The target, an HPt domain-containing protein from Bdellovibrionota, poses a problem of mixed chemistry. Its binding site is a largely helical surface where acidic and basic side chains lie among aromatic and aliphatic ones. A binder must cover the nonpolar parts while leaving each charged group with either a partner or access to water.

Target sequence: MSEFDLKIKEFIEELGGFAETAERTLAEIEKDLLGNKEKFSVFFERMVAIRGTAQQLNLPAVAQIAKLGEEISVKARTAETRPQIRKCVGSLWDALTTIKYLLEHYTEKTTEEQDILVHRLEATLKAMGGARPSVDASEIDQLLKQRR

Starting minibinder sequence: MSILEQLDRLADDVEDVDLSDPDAARARLRKLKSTFLTISLLAVRVVPKRSSRDALYALLDERDEVFEDDDVAKVSRKFRRIIERSAEILAAS

Modelled complex:
Amino acid sequence: MSEFDLKIKEFIEELGGFAETAERTLAEIEKDLLGNKEKFSVFFERMVAIRGTAQQLNLPAVAQIAKLGEEISVKARTAETRPQIRKCVGSLWDALTTIKYLLEHYTEKTTEEQDILVHRLEATLKAMGGARPSVDASEIDQLLKQRR
Amino acid sequence: MSILEQLDRLADDVEDVDLSDPDAARARLRKLKSTFLTISLLAVRVVPKRSSRDALYALLDERDEVFEDDDVAKVSRKFRRIIERSAEILAAS
Repeated sequence: MSEFDLKIKEFIEELGGFAETAERTLAEIEKDLLGNKEKFSVFFERMVAIRGTAQQLNLPAVAQIAKLGEEISVKARTAETRPQIRKCVGSLWDALTTIKYLLEHYTEKTTEEQDILVHRLEATLKAMGGARPSVDASEIDQLLKQRR
Repeated sequence: MSILEQLDRLADDVEDVDLSDPDAARARLRKLKSTFLTISLLAVRVVPKRSSRDALYALLDERDEVFEDDDVAKVSRKFRRIIERSAEILAAS
């Protein structure tokens, strides 16, 4: 077994312990979505750690997913609605699940699986940062005039 | 166990979730939601037709929307339908 194979197995074991903490933290957030948003800082810290390890092991897809998880964790703390918070919870859970999957399949080509998750995490970030004021036709017309 | 058998089992597990305690039900459904993602990633690897893979991806988006709802009974019912539709796509592939 190569030194790299041993480091991957250690990383997977670390994620196992992380998943137990994540499950408990997610349950706490779901009991009071608006009141417990601060607990997303736990996920931020874990995603930073995951990204660092993935960079050290030259696993760029895992590092990319972890970086998106960091960004979602930050936006989740300022989310204003229960559906927004639930979307962030789901995205972070999916990120953890997919990171584990990628590590378990590290000897195989997983490009499409990577692209599926990255697309979905980017959509979550857009939904969290891209919310626009509700506008009607007159407001749209006013905005177009401002572009002169 | 085949991917179709895994999806059938998952649909049954979702139906069997005890809805009487909404917090416990949501926690259980979240675990089953993650299992669905893993099965979907495995299924995509064996589906050669792009339109079928795109249909499977669309069901992940529908799953995400379903789980935004506070009503766990609606989540359970709609999620089961999504799993059944995923099995239909795979069986036709």

All structures and binding effects here are computed estimates that only experiments could confirm. Each design is compared with the parent sequence, meaning the best one so far.

## Design 1: L41I

Should L41I be avoided?

Result: Yes, predicted binding drops. On binder helix 2, isoleucine rests against target Y101 and E113 just as leucine does. However, binder L42 loses its packing with target Y101, and binder R53 with target E112. Branching nearer the backbone may alter how the helix settles. The parent sequence stays.

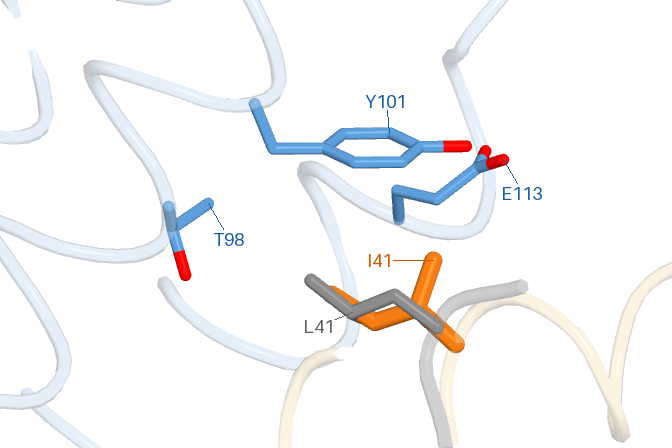
L41I near target T98, Y101 and E113, with the old side chain gray, the new one orange and target residues blue. The close-ups each come from a single predicted structure, whose polar contacts are dashed; the text follows the consensus of the predictions, so the two can differ.

## Design 2: D23F

Does D23F make the binder–target association less stable?

Result: No, computed stability is about the same. The helix 2 aspartate only grazes target K31, whereas phenylalanine lies against both E30 and K31. Binder R26 and K33 also gain salt bridges to target E30 and D94, respectively. These added contacts bring no clear advantage, and the edit is dropped.

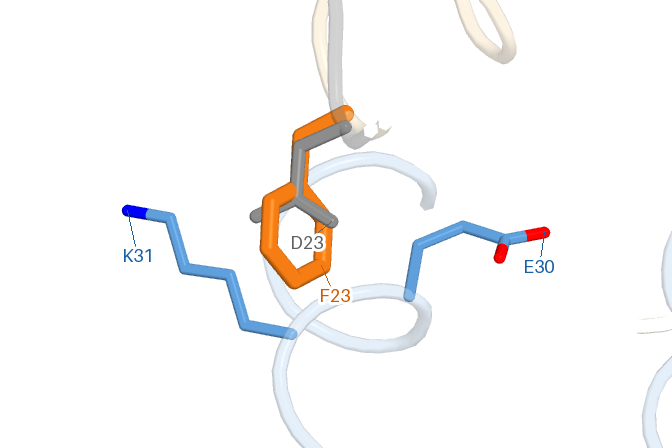
D23F beside target E30 and K31.

## Design 3: D69H

Does D69H weaken the interaction between binder and target?

Result: No, the modelled interaction is essentially unaffected. Either side chain at this loop position makes only glancing contact with target R86, so the negative charge probably contributes little. The parent sequence stays.

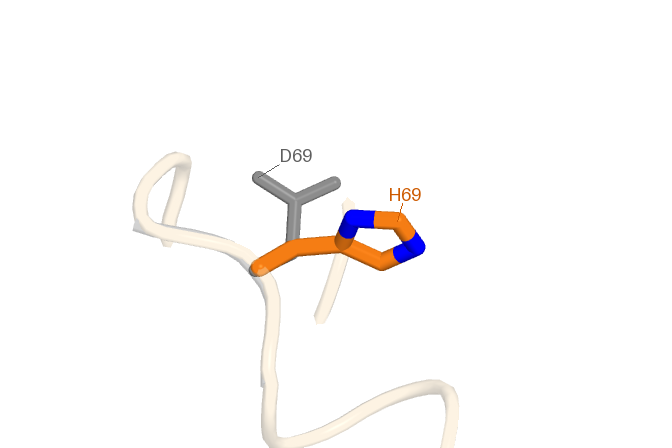
D69H, with no target residue close enough to draw.

## Design 4: L37V

Should L37V be avoided?

Result: Yes, predicted binding falls sharply. From helix 2, leucine packs against target D94 and T97, while the shorter valine only skims D94, T97 and T98. Binder R53 also loses its packing with target E112, and a new salt bridge from binder K33 to target D94 does not compensate. Leucine's reach appears necessary to fill this space, so it stays.

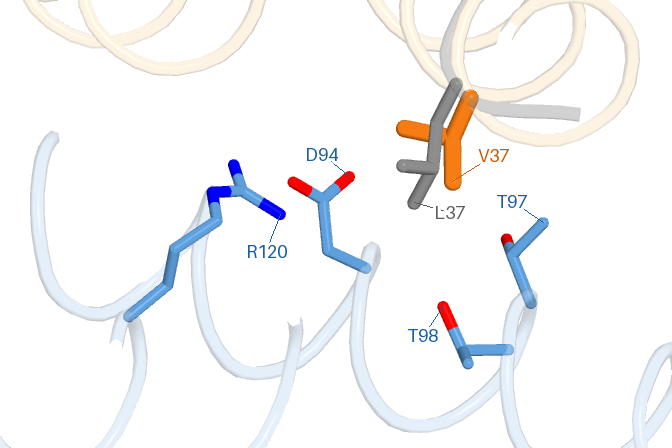
L37V among target D94, T97, T98 and R120.

## Design 5: S52D and E68L

Do S52D and E68L make the association less stable?

Result: No, the association is predicted to become more stable. Both edits lie on helix 3, where position 52 has no lasting target contact before or after. Binder E68 lies against target P83 and K87, forming a salt bridge with the latter, whereas L68 nestles against R86 and K87. Binder S34 loses its hydrogen bond to target W93.

Arginine and lysine have long hydrocarbon stems, and covering them may be worth more than an exposed salt bridge. Neither edit is tested alone, so the credit belongs to the pair. This design becomes the parent sequence.

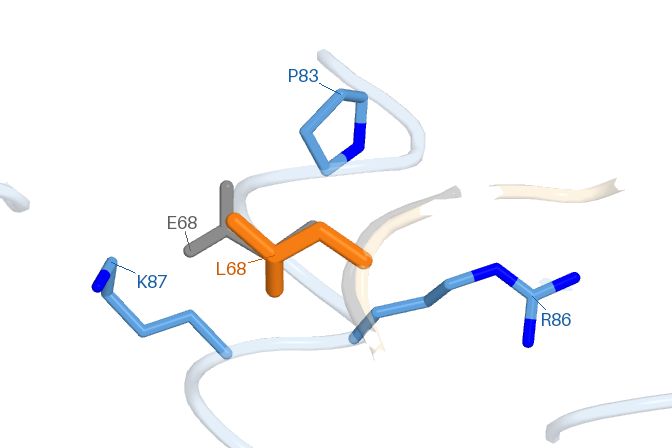
E68L beside target P83, R86 and K87.

## Design 6: K33R

Does K33R weaken the interaction?

Result: No, the computed interaction tightens. The helix 2 lysine only brushes target G90 and D94. Arginine lies over G90, hydrogen-bonds to its backbone and forms a salt bridge with D94, although it also approaches the positive R120. Elsewhere, binder D23 gains packing with target K31, and binder R30 a backbone hydrogen bond with target W93.

Glycine leaves the target's backbone accessible, which may suit arginine's long, flat, hydrogen-bonding end. K33R joins S52D and E68L in the parent sequence.

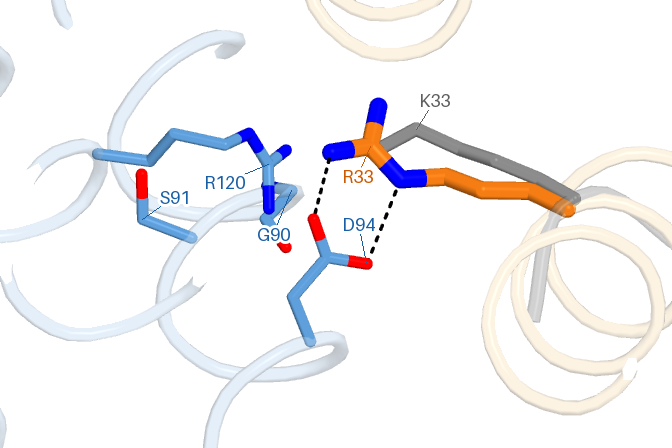
K33R near target G90, S91, D94 and R120.

## Design 7: R33E and L42F

Should R33E with L42F be avoided?

Result: Not necessarily; the pair is predicted to be neutral. Glutamate gives up arginine's contacts with target G90 and puts a negative charge near D94, though the positive charge near R120 is gone. Farther along helix 2, phenylalanine only grazes target Y101 and H105, where leucine sits against Y101. Binder R30 trades some contacts for a hydrogen bond to the target R86 backbone.

The contacts do not explain why these losses cost so little, which cautions against treating R33 as essential. Neither edit is kept.

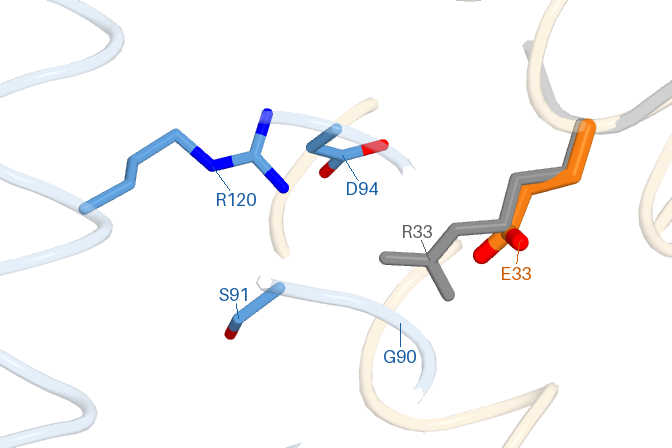
R33E near target G90, S91, D94 and R120.

## Design 8: K31R and L60D

Do K31R and L60D make the association less stable?

Result: No, predicted stability hardly changes. On helix 2, arginine retains lysine's packing with target E23 and adds a salt bridge. On helix 3, aspartate replaces leucine's slight contact with target I116 and R120 with a salt bridge to R120. Binder D64 meanwhile switches from target R120 to K87, so the charges may partly just exchange partners. The parent sequence stays.

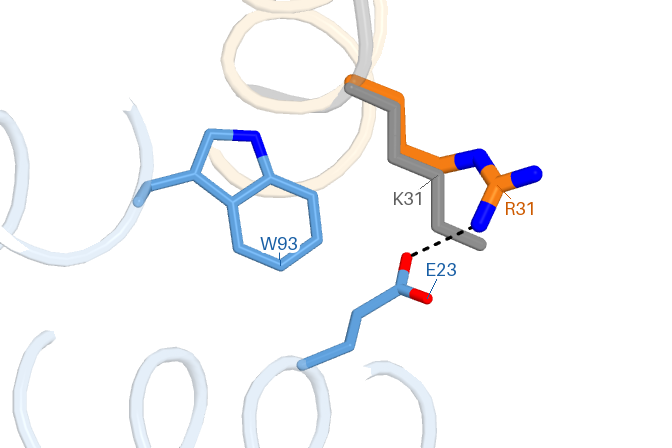
K31R with target E23 and W93.

## Design 9: R45D and D70E

Do R45D and D70E weaken the interaction?

Result: No, the modelled interaction is much the same. On helix 2, R45 forms salt bridges with target E108 and E113 and a hydrogen bond to the K109 backbone. Aspartate loses these and faces both glutamates with a like charge. In the binder loop, E70 preserves the salt bridges of D70 to target R82 and R86 and adds packing against R86.

That packing might offset the loss, or the R45 bridges might be worth little in water. The pair is not carried forward.

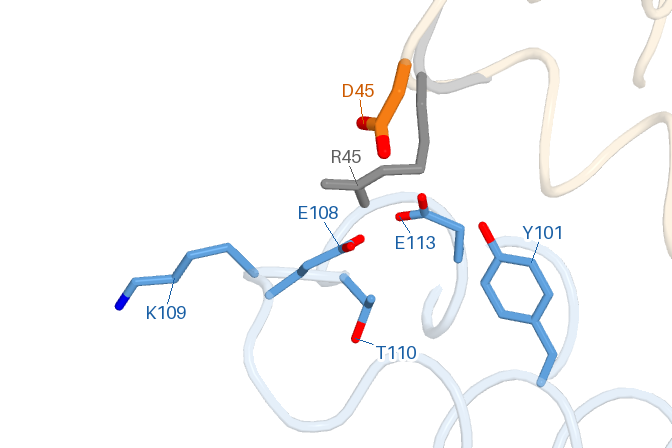
R45D near target Y101, E108, K109, T110 and E113.

## Design 10: R33K and L42K

Should R33K with L42K be avoided?

Result: Yes, computed binding drops. Back at position 33, lysine only brushes target G90, without arginine's hydrogen bond or its salt bridge to D94. At position 42, lysine largely loses leucine's contact with target Y101. Binder R30 also loses its hold on target W93. Undoing the gain of design 6 could account for the drop, leaving the share of L42K unknown. The parent sequence stays.

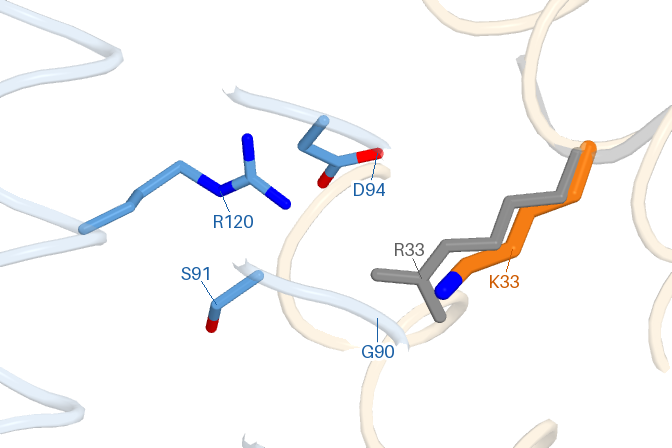
R33K near target G90, S91, D94 and R120.

## Design 11: E15A

Does E15A make the association less stable?

Result: No, predicted stability is about the same. Neither glutamate nor alanine at this helix 1 position makes lasting contact with the target, so there is little to gain or lose at the interface. The edit is dropped.

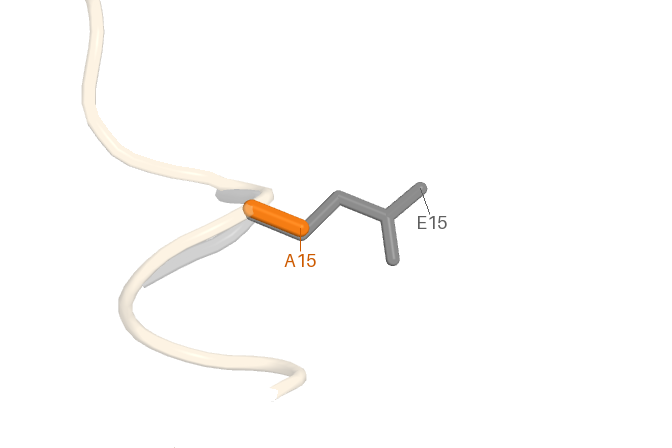
E15A, with no target residue near enough to show.

## Design 12: S34D and L37V

Do S34D and L37V weaken the interaction?

Result: Yes, the modelled interaction weakens greatly. On helix 2, serine touches target W93, while aspartate both packs against and hydrogen-bonds to W93 and T97. Valine again only skims target D94, T97 and T98, losing leucine's close fit. Since L37V alone causes a large predicted drop, it is the likely cause here, and the new hydrogen bonds do not rescue it. Neither edit is kept.

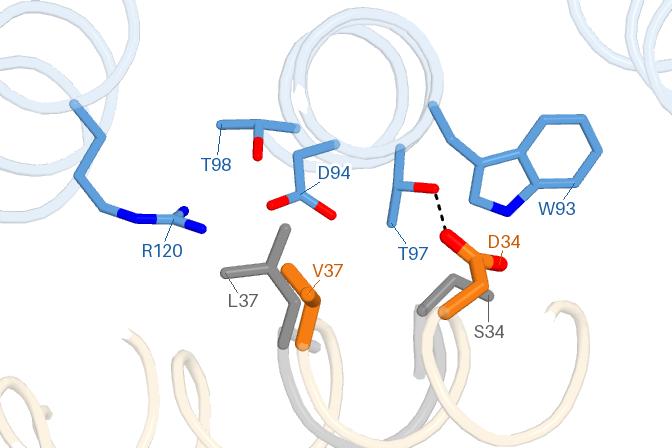
S34D and L37V among target W93, D94, T97, T98 and R120.

## Design 13: L37T and R45I

Should L37T with R45I be avoided?

Result: Yes, predicted binding is far weaker. Threonine still meets target T97 but replaces leucine's packing against D94 with a hydrogen bond. Isoleucine rests against target E113 without arginine's salt bridges or backbone hydrogen bond. Binder V44 and R53 both lose packing with target E112.

Threonine is short and branched like valine, which points to position 37, although R45I may contribute. The parent sequence stays.

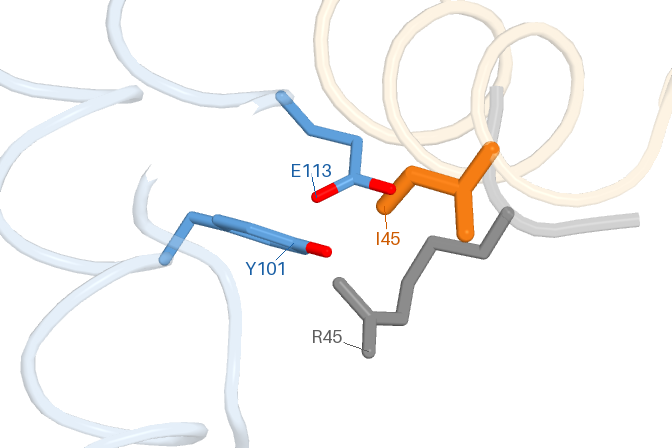
R45I near target Y101 and E113, with the old binder laid onto the new pose.

## Design 14: R30E

Does R30E make the association less stable?

Result: No, computed stability is roughly unchanged. This helix 2 arginine forms salt bridges with target E23 and E30, lies against L26 and W93, and shares a backbone hydrogen bond with W93. Glutamate merely grazes V89 and W93. The contacts do not explain why so large a loss is tolerated. The edit is not adopted.

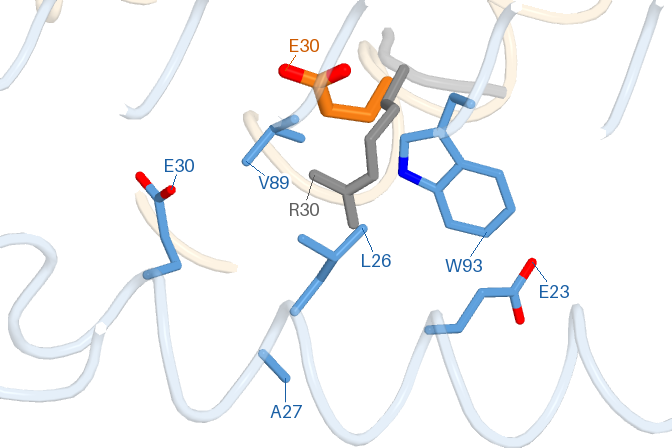
R30E among target E23, L26, A27, E30, V89 and W93.

## Design 15: A27V

Does A27V weaken the interaction?

Result: No, the predicted interaction is essentially unaffected. The helix 2 alanine brushes target E23, and valine reaches target A27 as well, but just as lightly. Binder R45 gains a hydrogen bond to target Y101. Valine seems to add too little contact to matter, and the parent sequence stays.

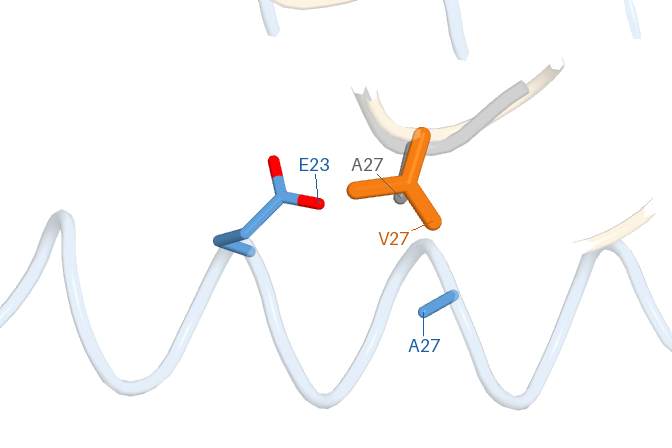
Binder edit A27V near target E23 and A27.

## Design 16: R45K and D69E

Should R45K with D69E be avoided?

Result: Not necessarily; the computed effect is neutral. Lysine retains arginine's packing with target E108, its hydrogen bond to the K109 backbone and its salt bridge to E113, but not the bridge to E108. Loop position 69 remains at the fringe of target R86. Both edits preserve charge and most contacts, which fits the outcome. Neither is kept.

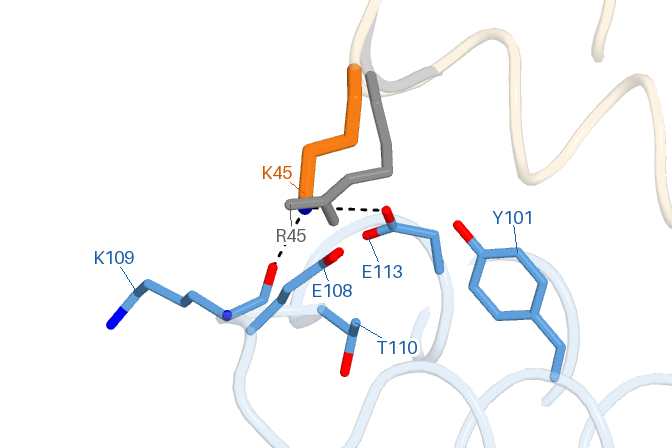
R45K near target Y101, E108, K109, T110 and E113.

## Design 17: R30K and F67L

Do R30K and F67L make the association less stable?

Result: Yes, the association is predicted to become less stable. Lysine keeps the salt bridge to target E30 and lies against V89 and W93, but loses arginine's contacts with E23 and L26 and the backbone hydrogen bond. On helix 3, leucine only brushes target R86, as phenylalanine does. Binder D23, R26 and K31 also lose packing with the target.

Because R30E is tolerated, the missing arginine contacts are an incomplete explanation. F67L might disturb the binder's own packing, but it is not tested alone. The parent sequence stays.

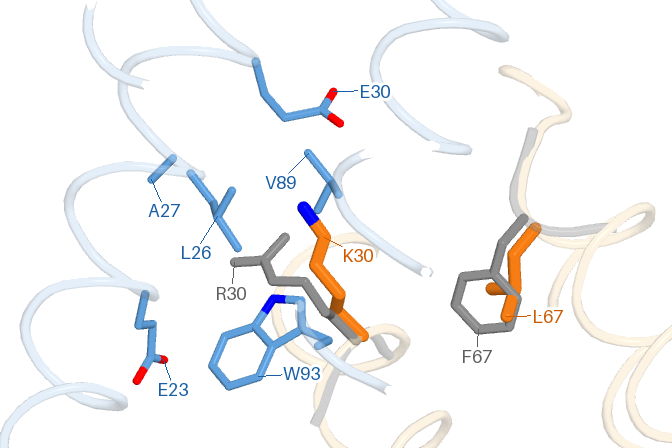
R30K among target E23, L26, A27, E30, V89 and W93.

## What this target wants from a binder

The best overall is design 6, which carries K33R, S52D and E68L. It is predicted to bind better than the starting minibinder, and its interface is modelled with confidence.

Final sequence: MSILEQLDRLADDVEDVDLSDPDAARARLRKLRSTFLTISLLAVRVVPKRSDRDALYALLDERDEVFLDDDVAKVSRKFRRIIERSAEILAAS

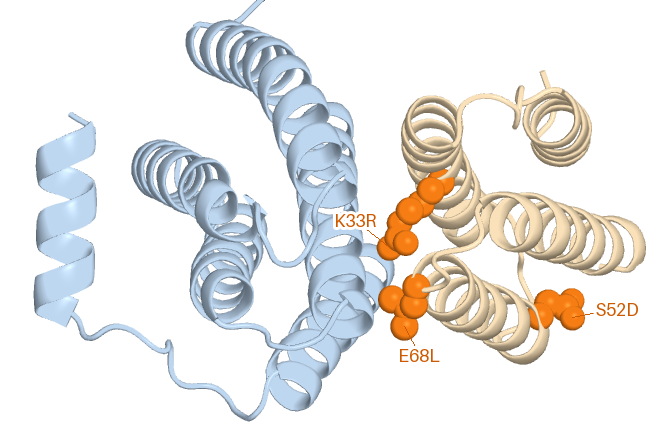
The final complex, with the target pale blue, the binder pale orange and side chains that differ from the start as orange spheres.

The predictions favor an interface built on binder helices 2 and 3. The clearest preference is for leucine at position 37, against target D94 and T97: every design with valine or threonine there fares far worse. Leucine is also preferred to isoleucine at position 41, against target Y101 and E113.

At position 33, arginine is favored over lysine for reaching target G90 and D94, although glutamate is tolerated alongside L42F. Leucine at position 68, covering target R86 and K87, is favored together with S52D.

Salt bridges from binder R30 and R45 appear more negotiable, and the tested edits at positions 15, 23, 27 and 69 make little predicted difference. The predictions argue against shortening position 37, against the pairs R33K with L42K and R30K with F67L, and against relying on extra polar contacts to replace a close nonpolar fit.